Reshaping a minibinder along a galectin strand

The edge of a β-sheet poses a double chemical problem. Its backbone offers hydrogen bonds that almost any extended chain could make, so a binder must pair with it while fitting side chains to the greasy and polar groups alongside. The target here was such a site on a galectin from Caenorhabditis bovis, possibly a single domain of the protein, and the binder was a 65-residue minibinder. Every structure, and every gain, loss or tie described below, was computed rather than measured.

Target sequence: MADGDEFIITAKLFEQNQLSRARALFELYSSSGAIILHFRHDFETPSQKKKIVLNSWSVWGWGNELHHASPFKPGQHVKIHVKKLGDIYEITLTDGVVLTFPHRFSDTQNPTSFYYLGDWTFSKIQMICAKRNSESE

Starting binder: MESIPAMEMIPNTTITLEQKSDDEIVSAWEKRNPRTGRVRRGTDTYTRRINEKGEAVWELTEARQ

In silico complex, binder last:
């Protein structure tokens, strides 16, 4: 996943009475197994507040968590659009809210695969590793 | 649903996964030759089954170009 590349999930969150993990998440991995972007929606439960958590993981462990208010609700159809823009990831949510997350790794460590888990069912996942600018060749 | 087929982000490639049913995922892929601009397309079909441990696994059951 280079600059301008996109990762898009369209999914339905489980209803509150269907929760198992009380989380809906995806992760973008480097070829070395680092987690470049961990995106998690936490459902509201008696022991857990509703939020979005962003982080990264390396051989040194988890980095600093970034927390955001989550606009998502149980049973909602959601779309999450990730675009790589140099040293950040621009993350656009269903309601038009835009989050940013830093690229915490070297320019040569980029997402090459993804992982998907939790209390949601995707209808579509798109990975767009688009044509690079052909004018320079 | 704890897992889906492993998928890679490949340069000059667009992959679209669609969940057709609880037991079927279709991957539509498009690969662009960066030198010529020529595009190749195909589809891969993954079918869910339960293994002998009772775990859901996704198996490639059809590939077309």

In the starting model, the binder's first strand ran along target residues Ser123 to Cys129, while its N-terminal loop lay over the target's Phe7, Phe114, Phe122 and Met127. Each mutant was compared with the parent, the best design up to that point, which was replaced only when a mutant improved on it.

The first mutant put glutamate in place of Ile15 and glutamine in place of Leu17. For predicted binding, the pair was severely detrimental. Ile15 had rested on the target's Met127, and Leu17 on its Phe114, Phe122 and Ile125. The mutant could not be placed reliably, plausibly because polar groups are costly to bury against such greasy partners.

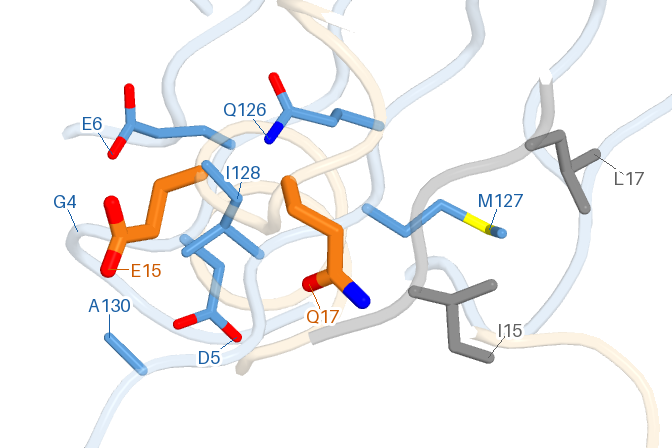
Glu15 and Gln17, overlaid on the parent's pose near target Gln126, Met127 and Ile128, with old side chains gray, new ones orange and target residues blue. These views use one predicted model apiece and draw its polar contacts as dashes; the discussion ignores those that don't recur across predictions.

The binder with glycine in place of Ile10 and lysine in place of Arg32 was a far weaker predicted hit than the parent. No dependable pose emerged. The old residues had only grazed the target's Cys129 and Lys131, respectively, so lost contacts hardly explained the result, although glycine may have made the loop too flexible.

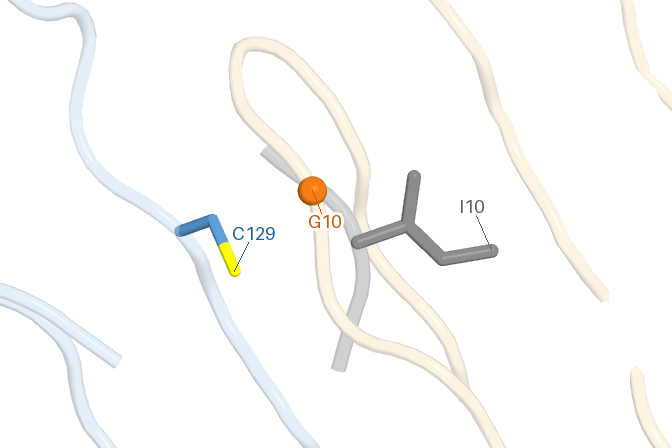
Glycine in place of Ile10, beside target Cys129.

With valine in place of Glu2 and leucine in place of Met7, the binder's hold was expected to loosen. Position 2 still brushed the target's Tyr116 and Leu117, and Leu7 met Phe114 and Met127 as methionine had. The contacts offered no explanation, and neither substitution could be singled out.

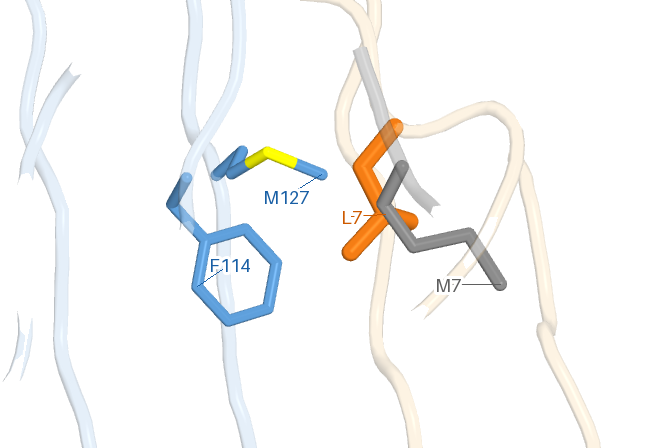
Leucine in place of Met7, with target Phe114 and Met127.

Alanine in place of Ile4 was beneficial to modelled binding. Isoleucine had lain against the target's Phe114 and Phe122, and alanine kept only Phe122, but the binder's Gln19 gained a hydrogen bond to the Phe122 backbone. A smaller side chain may have let the neighboring parts settle better. This mutant became the parent.

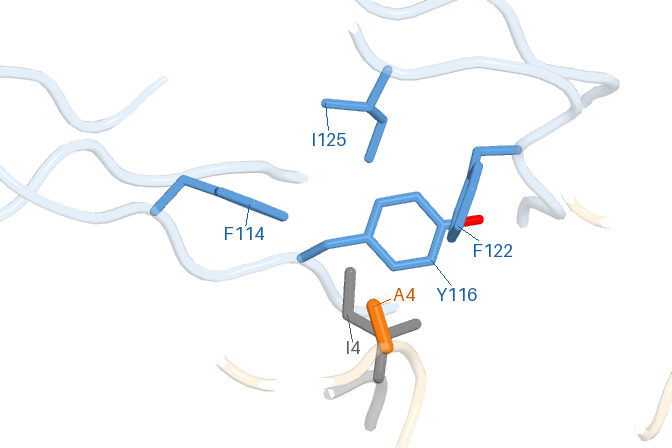
Alanine in place of Ile4, among target Phe114, Tyr116, Phe122 and Ile125.

Serine in place of Leu17, with asparagine in place of Glu18, gave a much weaker predicted hit. The model found no convincing arrangement of the complex. Leu17 had been nestled against the target's Phe114 and Ile125, whereas Glu18 only skimmed Ser123 and Lys124, so the loss of leucine's nonpolar bulk was the likelier cause.

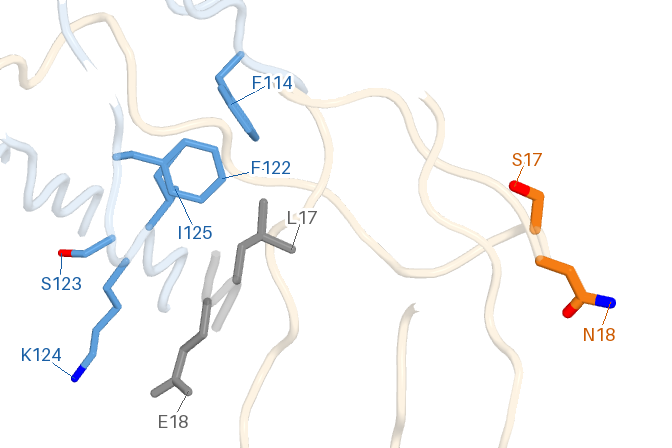
Ser17 and Asn18, overlaid on the parent's pose beside target Phe114 and Phe122 through Ile125.

When leucine stood in place of both Asn12 and Ile15, the computed grip loosened sharply. The old residues had made backbone hydrogen bonds to the target's Cys129 and Met127, respectively, and Ile15 had also leaned on Met127. Leucine can make those bonds too, but the pose became uncertain, perhaps because it suited the local backbone shape less well.

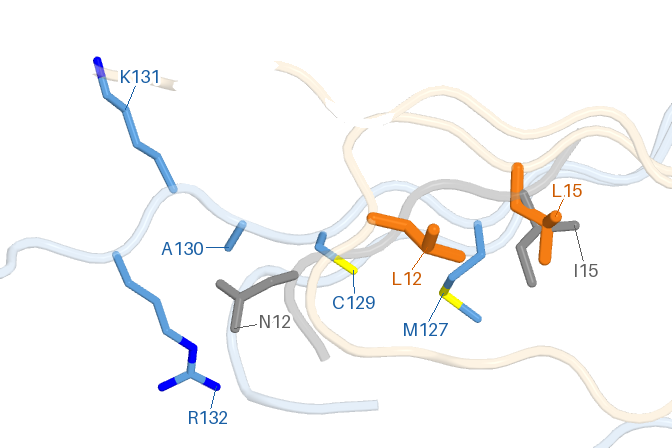
Leucines in place of Asn12 and Ile15, near target Met127 and Cys129 through Arg132.

As far as predicted binding went, valine in place of Ile15 was detrimental. Valine kept both the backbone bond and the side-chain contact with the target's Met127, but the binder's Gln19 lost its bond to the Phe122 backbone. Removing one methyl group may have subtly shifted the strand.

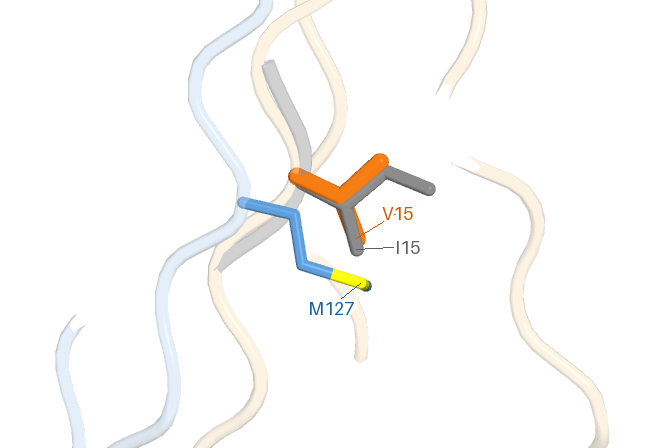
Valine in place of Ile15, against target Met127.

The mutant with phenylalanine in place of Met7 and valine in place of Met9 was a far weaker hit in the calculation. It had no trustworthy pose. Met7 had covered the target's Phe114 and Met127, while Met9 had reached Met1, Phe7, Pro111, Thr112 and Met127. Valine was probably too short to fill that pocket, though the rigid ring at position 7 may also have fitted poorly.

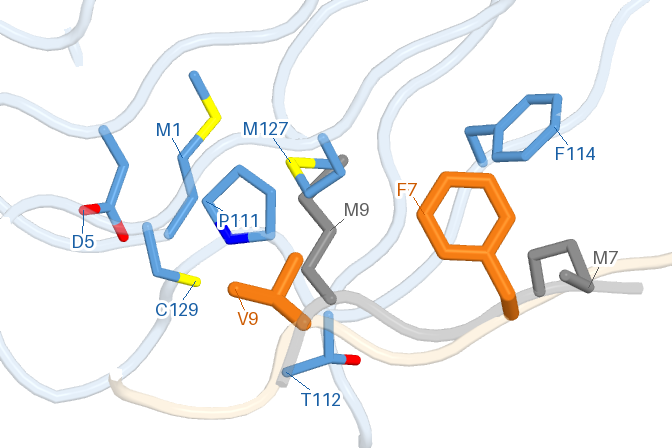
Phe7 and Val9 in place of the binder's methionines, near target Pro111, Thr112, Phe114 and Met127.

Provided valine stood in place of both Thr14 and Ile15, the hold was predicted to stay about the same. Position 14 still touched the target's Ile128, and position 15 kept its ties to Met127. Since Val15 alone had been harmful, Val14 apparently compensated, perhaps because a methyl suits Ile128 better than a hydroxyl. The parent was retained.

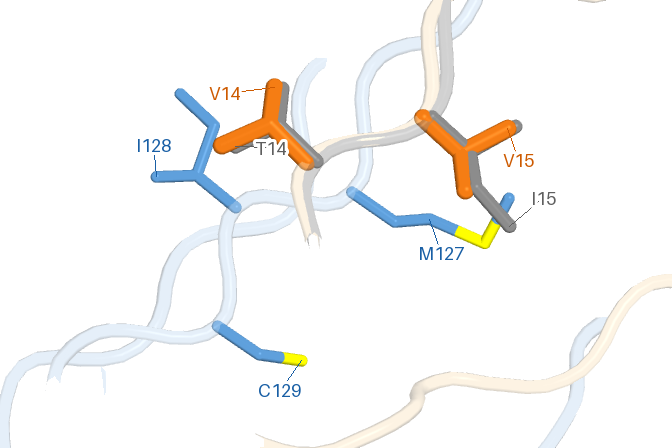
Valines in place of Thr14 and Ile15, along target Met127, Ile128 and Cys129.

Serine in place of Ala6, with phenylalanine in place of Met9, was greatly beneficial to predicted binding. Phe9 kept methionine's partners and its backbone bond to the target's Thr112, and added Leu28, Ser113 and Cys129. Position 6 had no lasting contact before or after, so a better-filled pocket was the likely reason, although the substitutions were never separated. The gain came even as the binder's Asn12 lost its backbone bond to Cys129, and Thr14 and Ile15 lost their side-chain contacts. Both substitutions passed into the new parent.

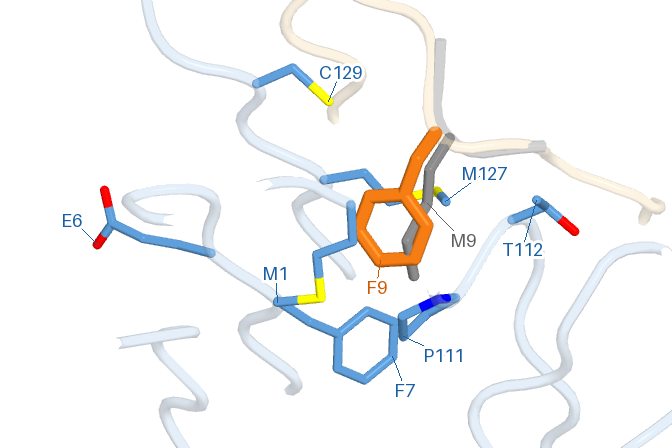
Phenylalanine in place of Met9, among target Met1, Phe7, Pro111, Thr112, Met127 and Cys129.

The binder with alanine in place of Leu17 was a weaker predicted hit. Its backbone bond to the target's Ile125 survived, but the side-chain contacts with Phe114 and Ile125 vanished, as did the contact between binder Met7 and target Met127. This single substitution suggested that strand pairing could not make up for missing hydrophobic bulk.

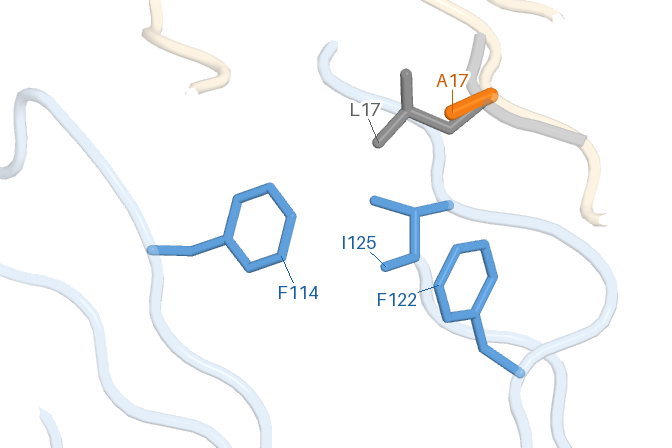
Alanine in place of Leu17, facing target Phe114, Phe122 and Ile125.

With valine in place of Ile25, the modelled hold was essentially unchanged. Valine, on the binder's second strand, still reached the target's Phe122. The binder's Asn12 traded its bond to the Arg132 backbone for one to Cys129, and its Arg32 no longer sat against the like-charged Lys131. With no net gain, the parent stayed.

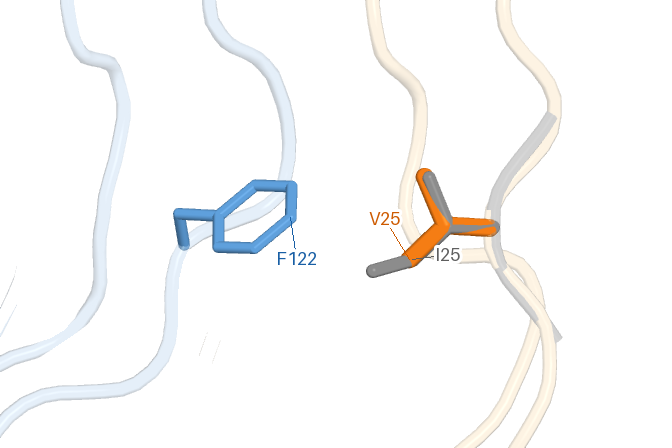
Valine in place of Ile25, next to target Phe122.

Alanine in place of Met7, with histidine in place of Phe9, was highly detrimental to computed binding. The complex was left without a credible pose. Alanine could hardly span the target's Phe114 and Met127, and histidine, though aromatic, brought polar nitrogens to a largely greasy pocket. Either might have been responsible.

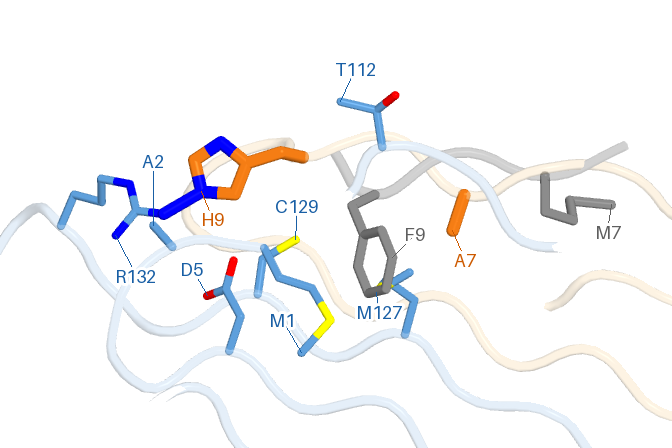
Ala7 and His9 in the binder, with target Met1, Thr112, Met127 and Cys129.

Aspartate in place of Asn12, with leucine in place of Ile15, made a weaker predicted hit. Asn12 had bonded to the backbone of the target's Arg132, whereas aspartate, whose side chain cannot donate a hydrogen bond, only grazed Cys129 and Lys131. Leu15 kept the backbone bond to Met127 and added a side-chain contact, but binder Met7 lost touch with Met127, and Arg32 with Lys131. Blame could not be divided.

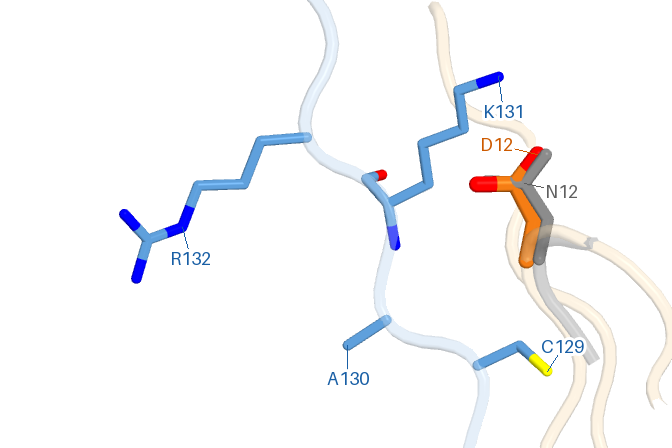
Aspartate in place of Asn12, near target Cys129 through Arg132.

Given tyrosine in place of Met7 and valine in place of Ile25, the grip was expected to slacken. Tyr7 stayed on the target's Phe114 and gained a backbone bond to it, but lost Met127, while Val25 scarcely reached Phe122. The binder's Ser3 and Ala4 came away from Tyr116 and Phe122, although Thr14, Ile15 and Thr16 gained contacts. Because Val25 alone had been neutral, the bulky tyrosine had probably displaced the loop.

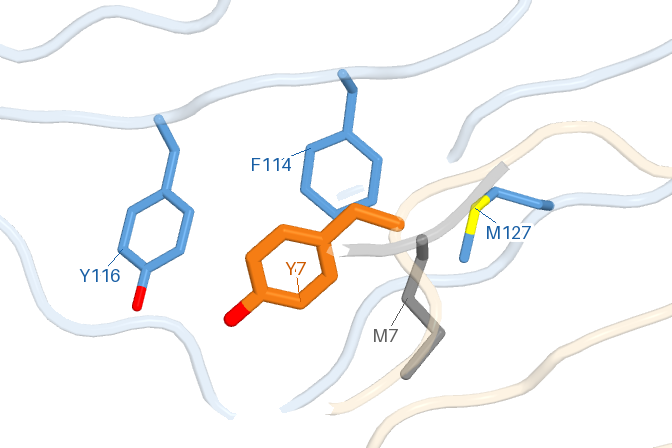
Tyrosine in place of Met7, with target Phe114, Tyr116 and Met127.

For predicted binding, asparagine in place of Phe9 with threonine in place of Ile25 was very damaging. No reliable placement was found. Both substitutions put polar groups where hydrocarbon had met the target, in the pocket by Phe7 and Met127 and against Phe122, and the broader contact at position 9 was presumably the greater loss.

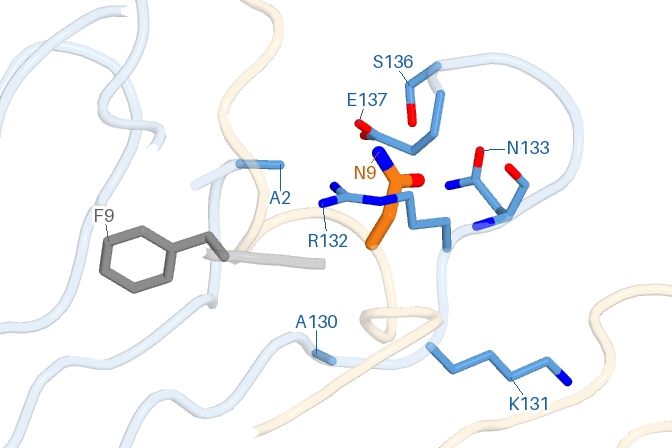
Asparagine in place of Phe9, overlaid on the parent's pose, with target Ala2 and Ala130 through Asn133.

The binder with glutamine in place of Glu18 was predicted to be a hit comparable to the parent. Both residues merely brushed the target's Ser123 and Lys124, so the charge seemed to matter little. The binder's Arg32 was no longer close to the like-charged Lys131, without evident benefit, and Glu18 was kept.

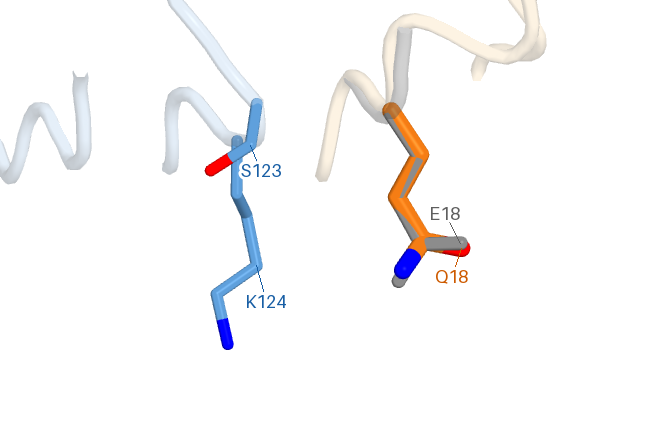
Glutamine in place of Glu18, beside target Ser123 and Lys124.

With glutamine in place of Phe9 and leucine in place of Ile15, the hold was predicted to loosen greatly. The pose was again undetermined. Ile15 had contributed a backbone bond to the target's Met127, which leucine had preserved in an earlier mutant, so suspicion fell mainly on exchanging the buried ring for a polar amide.

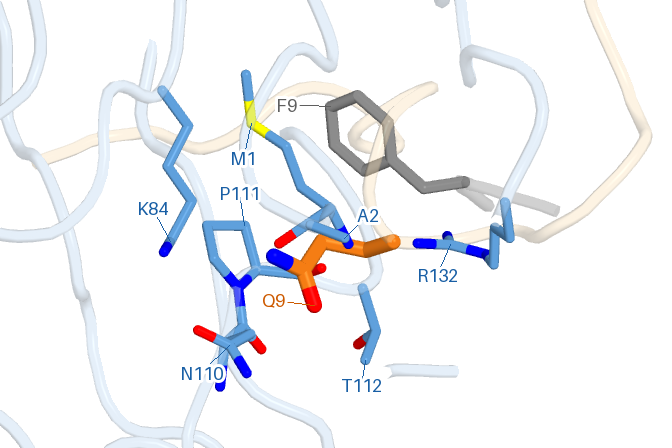
Glutamine in place of Phe9, overlaid on the parent's pose, with target Met1, Pro111, Thr112 and Arg132.

The best design overall carried alanine in place of Ile4, serine in place of Ala6 and phenylalanine in place of Met9. It was predicted to bind far better than the starting binder, with a confidently modelled interface.

Final binder: MESAPSMEFIPNTTITLEQKSDDEIVSAWEKRNPRTGRVRRGTDTYTRRINEKGEAVWELTEARQ

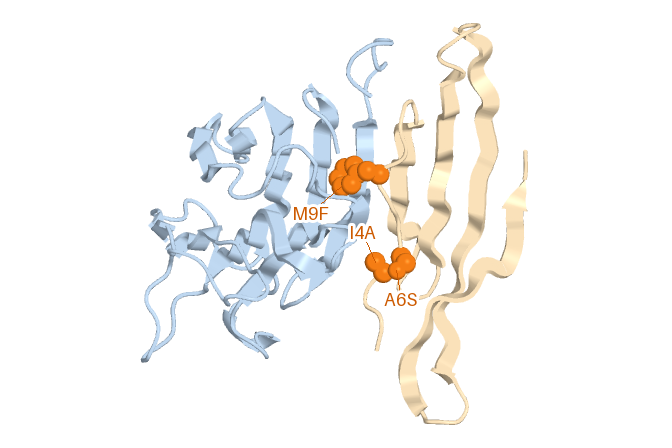
The final complex, with the target pale blue, the binder pale orange and side chains that differ from the start as orange spheres.

For this target, the predictions favored a paired strand supported by well-fitted hydrophobic side chains. Binder residues 13, 15, 17 and 19 made backbone bonds to the target's Cys129, Met127, Ile125 and Ser123. Position 9 appeared to want a large nonpolar ring for the pocket lined by Phe7, Leu28, Pro111 and Met127, and position 17 a leucine-sized group against Phe114 and Ile125. Methionine at position 7 bridged Phe114 and Met127, alanine was preferred to isoleucine at position 4, and isoleucine was the safest choice at 15. The amides of Asn12 and Gln19 bonded to the target's backbone, while positions 18 and 25 tolerated conservative changes.

The predictions argued against small or polar side chains at positions 9 and 17 and, less firmly, against replacing Met7, Asn12 or the Ile10 and Arg32 pair. Much of that evidence came from double mutants, so it warned against combinations more surely than against individual residues.